# Fitting a minibinder to an Fe-S metabolism protein

This site mixes oily side chains with charged ones, so a binder must cover hydrophobic surface without stranding charges away from water. The target is the Fe-S metabolism associated domain-containing protein of Desulfobaculum bizertense.

Target sequence: MSIEQRQEQILKTLNAFPNASDRYEYIIERGITQPQMDESERAKALRVPECKTGIWMNMSHDGKTLSLRLDSDSIIMRGILSLIQSVFHGADCTELENAAFTLHEAMDIGDFMNSDRAQGLSQLMQRIRHAASS

Starting 64-residue binder: MESEAEAEESFLFFLGVFYRFLLRRYKATLSSGPFSPEAIEAFAKLTEDLTEEAEEFYEELREQ

In silico complex, binder last:
Amino acid sequence: MSIEQRQEQILKTLNAFPNASDRYEYIIERGITQPQMDESERAKALRVPECKTGIWMNMSHDGKTLSLRLDSDSIIMRGILSLIQSVFHGADCTELENAAFTLHEAMDIGDFMNSDRAQGLSQLMQRIRHAASS
Amino acid sequence: MESEAEAEESFLFFLGVFYRFLLRRYKATLSSGPFSPEAIEAFAKLTEDLTEEAEEFYEELREQ
Repeated sequence: MSIEQRQEQILKTLNAFPNASDRYEYIIERGITQPQMDESERAKALRVPECKTGIWMNMSHDGKTLSLRLDSDSIIMRGILSLIQSVFHGADCTELENAAFTLHEAMDIGDFMNSDRAQGLSQLMQRIRHAASS
Repeated sequence: MESEAEAEESFLFFLGVFYRFLLRRYKATLSSGPFSPEAIEAFAKLTEDLTEEAEEFYEELREQ
């Protein structure tokens, strides 16, 4: 499944919830289920600097396949990051620069997504897009 | 946020979401059998984490 198809599938899942409350509960469940990085992993990860809410990223590739691990101290943010991780972890590196990156802008997260967090997610997505462009 | 009343409404919405989520999870845990000490501790930690997140969100709303 392509990166674009994976993003579309997640958006369909989110849009199928009948109200914002059900959608947030889904995101919270994802955040609880997403394993947090321990101190050793965080020390090796990039802290995304554009956001006060802590976002940590460990990203690498072998020229073919992207490896991506995302974490946050915020449960809601961690749930959002788990969705982003599920799109891009294991993705074909040749798709990254040309794929439409829509998920972070198309998700309707409501008031949780203030300008600071939106900026952080945007910068995170740009880093993912350019992962194989050294 | 545009006003303090709107900030309070948004905060109360999140408290409602967190409470509903915790209630559902607690009922599911009861349905799966006796509580282990590990299950009790995990639920307590989850409650603490969600409460802290709600408090941080409230402070953000008040500062806007």

All structures and outcomes here are predictions, not measurements. Each trial mutates the best binder so far, the working design, and is compared with it. Residues belong to the binder unless marked as the target's.

## Trial 1: L to R at position 12, F to V at 21, E to D at 60

Do shorter interface side chains help? The set is computed to be favorable and becomes the working design. V21 keeps target E25 and I28 but gives up target E29 and I32. R24 gains a salt bridge to target E29, perhaps using the vacated room. D60 still pairs with target R117, and position 12 stays off the interface.

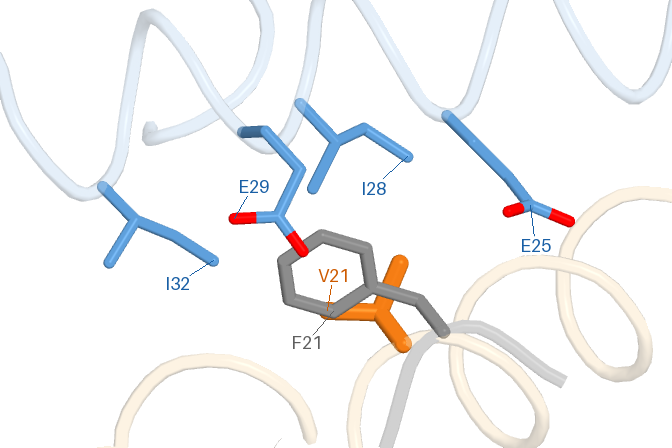
F to V at binder position 21 (old gray, new orange), with target E25, I28, E29 and I32 (blue). Dashes in these pictures mark polar contacts in a single prediction; the text goes by what most predictions agree on, which may be fewer bonds.

## Trial 2: F to E at position 14, F to L at 18, R to K at 20

Can the first helix spare two rings? The change is computed to be unfavorable. E14 hydrogen-bonds to target Y24 but loses target I76 and F112, and L18 also leaves target I76. K20 still forms salt bridges, so reduced hydrophobic cover seems the likelier cost.

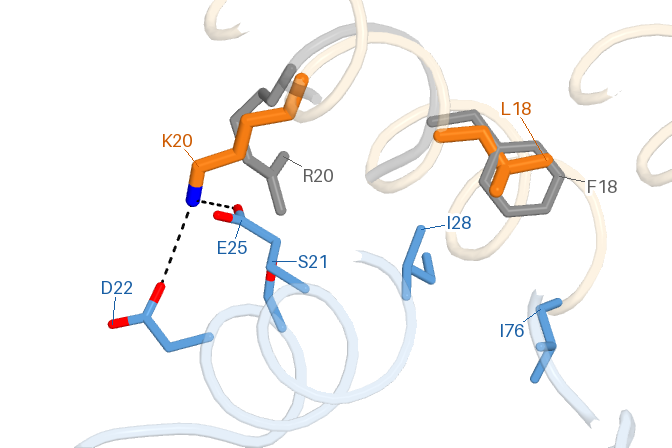
R to K at binder position 20 and F to L at 18, with target S21, D22, E25, I28 and I76.

## Trial 3: E to A at position 6, V to N at 17, E to L at 53

What if polarity is redistributed? The result is computed to be strongly unfavorable, with no reliable pose. Previously, V17 lay against target S21, Y24 and E25, while E53 hydrogen-bonded to target S74 and the backbone of target I75 and I76. Leucine's side chain cannot make those bonds, which may contribute.

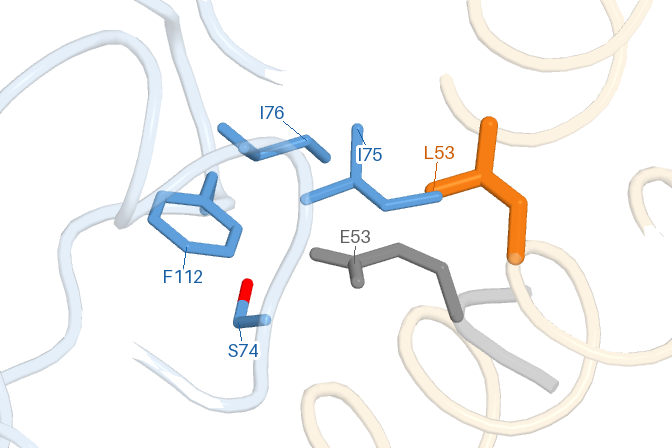
E to L at binder position 53, with target S74, I75, I76 and F112.

## Trial 4: R to M at position 25, L to I at 46, E to M at 53

Can methionine replace charged residues? This combination is computed to be unfavorable. M25 loses the salt bridge to target E29, I46 only grazes target I32, and M53 trades hydrogen bonds for packing against target F112. That packing apparently cannot repay the losses.

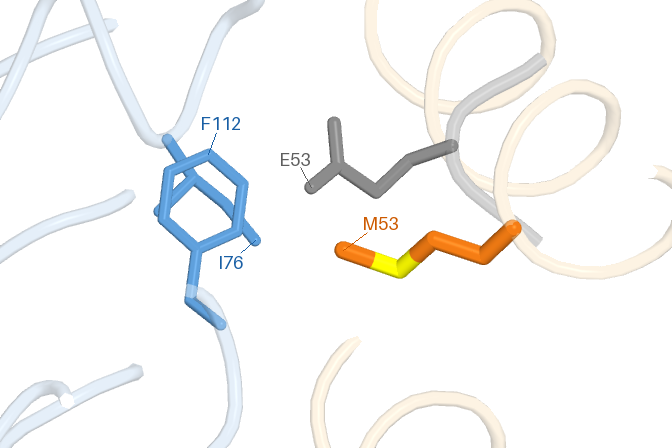
E to M at binder position 53, old binder overlaid on the new pose, with target I76 and F112.

## Trial 5: A to P at position 7, F to Y at 13, D to N at 49

How do a proline, a hydroxyl and an amide fare? Together they are computed to be unfavorable. Y13 retains target S21 and Y24 but loses target A20, while position 49 still brushes target I75. P7 makes no lasting contact but may disturb the first helix.

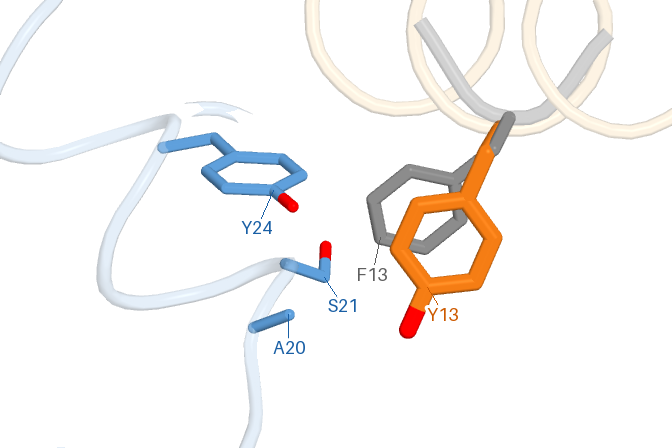
F to Y at binder position 13, with target A20, S21 and Y24.

## Trial 6: F to W at position 13, F to L at 14, R to L at 25

Does reshaping the first helix pay? The computed effect is unfavorable. W13 keeps the old ring's partners, L14 loses target F112, and L25 gives up the salt bridge to target E29. This trial alone cannot separate their effects.

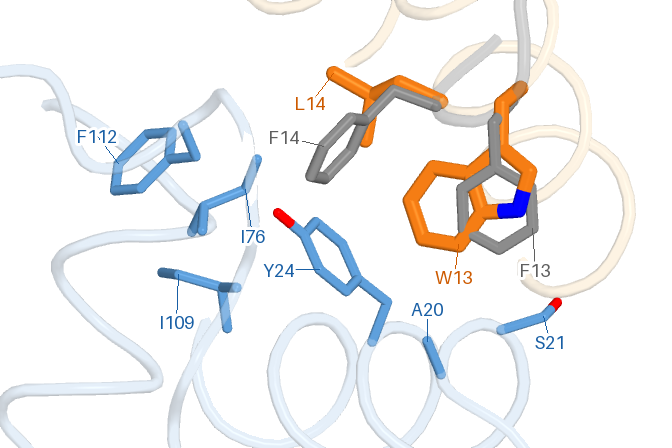
F to W at binder position 13 and F to L at 14, with target A20, S21, Y24, I76, I109 and F112.

## Trial 7: E to K at position 2, A to D at 39, L to M at 50

What comes of altering outlying charges and a leucine? The mutations are computed to be favorable, and all carry forward. Previously unengaged, position 2 now forms a salt bridge with target D111, a plausible source of the gain. M50 exchanges packing against target I75 for light contacts, and D39 has no steady partner.

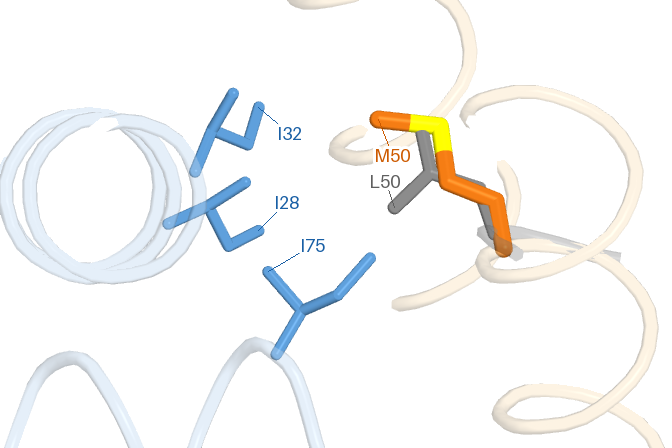
L to M at binder position 50, with target I28, I32 and I75.

## Trial 8: F to W at position 13, F to L at 14, D to E at 49

What if both ring mutations return with a longer acid? This version is computed to be favorable and becomes the working design. W13 still covers target A20, S21 and Y24. L14 keeps target Y24 and I76 but releases target F112 and D111, which F57 and L61 respectively pick up. E49 only skims the surface. R25 remains this time, suggesting that its loss hurt trial 6, though the designs also differ elsewhere.

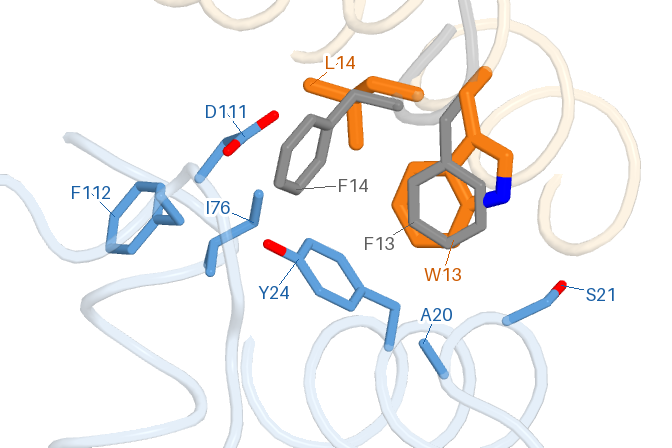
F to L at binder position 14 and F to W at 13, with target A20, S21, Y24, I76, D111 and F112.

## Trial 9: K to L at position 2, F to L at 57, L to M at 61

Do aliphatic side chains suit the binder's ends? These are computed to be unfavorable. M61 preserves its contact with target D111, but L2 loses the salt bridge and L57 retains only target F112. Thinner contact around that aspartate may be responsible.

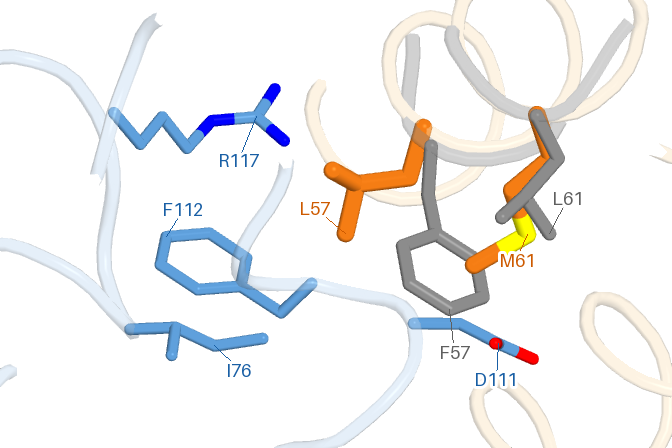
F to L at binder position 57 and L to M at 61, with target I76, D111, F112 and R117.

## Trial 10: F to V at position 18, K to N at 45, Q to W at 64

Can aromatic bulk move to the tail? The outcome is computed to be markedly unfavorable. V18 no longer reaches target I28 and I76, probably leaving a central gap. Positions 45 and 64 had only glancing contacts to begin with.

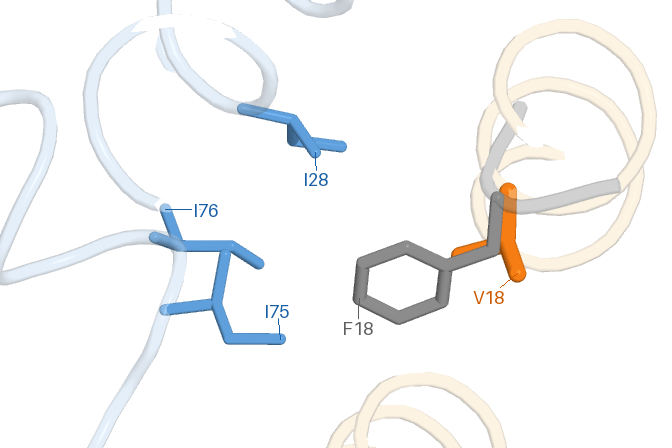
F to V at binder position 18, with target I28, I75 and I76.

## Trial 11: R to N at position 12, R to M at 25, P to G at 34

What follows from removing two arginines and a loop proline? The computed effect is strongly unfavorable, and the pose shifts. M25 loses the salt bridge to target E29 and most contact with target I32. Positions 12 and 34 remain unengaged, although their mutations could loosen the fold.

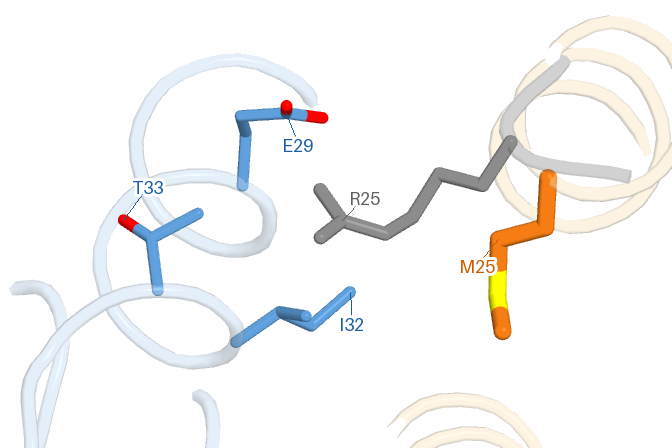
R to M at binder position 25, with target E29, I32 and T33.

## Trial 12: K to E at position 2, L to P at 14, E to N at 49

How does a mid-helix proline fare alongside altered charges? The variant is computed to be highly unfavorable. P14 loses target Y24, neighboring W13 leaves target A20 and S21, and E2 cannot pair with target D111. Proline lacks a backbone NH and may distort the helix.

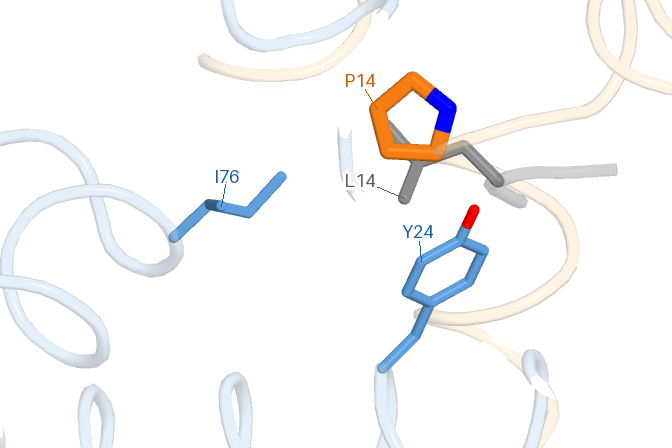
L to P at binder position 14, with target Y24 and I76.

## Trial 13: W to F at position 13, G to K at 33, E to A at 49

Do a smaller ring and less negative charge matter? They are computed to be about neutral, so the working design stays. F13 covers the same target residues as tryptophan, K33 has no steady partner, and position 49 remains marginal. Either ring seems adequate.

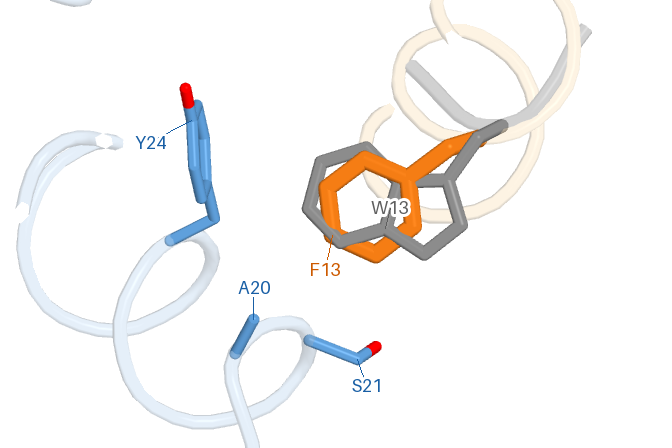
W to F at binder position 13, with target A20, S21 and Y24.

## Trial 14: F to E at position 18, L to R at 46, E to L at 63

Can charges replace hydrophobic residues? This set is computed to be sharply unfavorable. E18 scarcely reaches target I28 and I76, which the ring covered. R46 still meets target I32 but sits near target R78. Lost packing and charge repulsion probably both contribute.

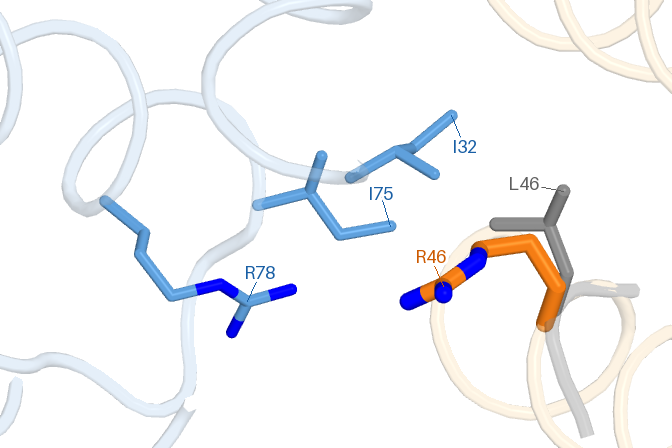
L to R at binder position 46, with target I32, I75 and R78.

## Trial 15: L to V at position 14, R to L at 20, R to V at 25

What about an oilier first helix? It is computed to be strongly unfavorable and cannot be placed reliably. R20 previously hydrogen-bonded to target S21 and paired with target E25, while R25 paired with target E29. Their nonpolar replacements can do none of this, a likely cost.

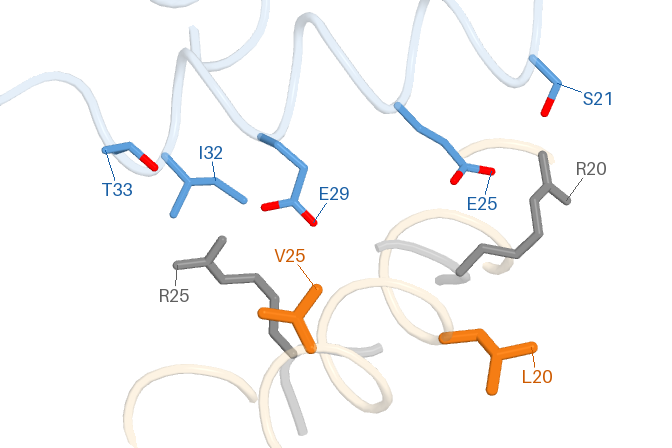
R to L at binder position 20 and R to V at 25, overlaid on the earlier pose, with target S21, E25, E29, I32 and T33.

## Trial 16: V to I at position 17, R to L at 25, E to A at 49

How do added bulk and fewer charges combine? The computed result is very unfavorable, and the pose is uncertain. Isoleucine might crowd target S21, Y24 and E25, where valine fitted. R25 is also gone, and every trial replacing it fares worse, though none changes it alone.

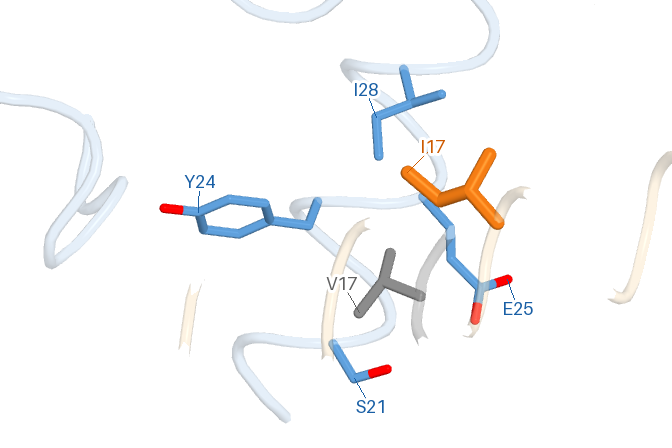
V to I at binder position 17, overlaid on the earlier pose, with target S21, Y24, E25 and I28.

## What this target wants from a binder

The overall best design comes from trial 8 and also carries the mutations of trials 1 and 7. It is computed to be far more favorable than the start, with a confidently predicted interface.

Final sequence: MKSEAEAEESFRWLLGVFYRVLLRRYKATLSSGPFSPEDIEAFAKLTEEMTEEAEEFYEDLREQ

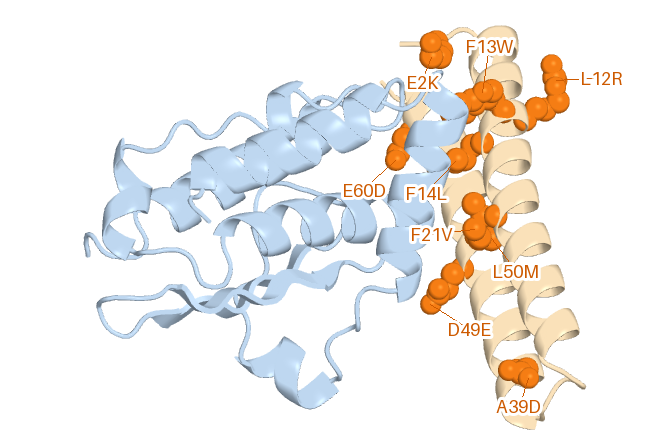
The final complex, target pale blue and binder pale orange, with mutated side chains as orange spheres.

Because mutations come in groups, individual preferences are inferences. The predictions favor a hydrophobic center over target Y24, I28 and I76: F or W at 13, L or F at 14, F at 18, and compact valines at 17 and 21. L46 extends the cover to target I32, and F57 to target F112.

Around that center, they favor matched polar partners: R20, R24 and R25 for target E25 and E29, K2 for target D111, an acid at 60 for target R117, and E53 for target S74 and the adjoining backbone. They disfavor charges in the hydrophobic patch, a small residue at 18, proline in the first helix, and nonpolar replacements for R25 or E53.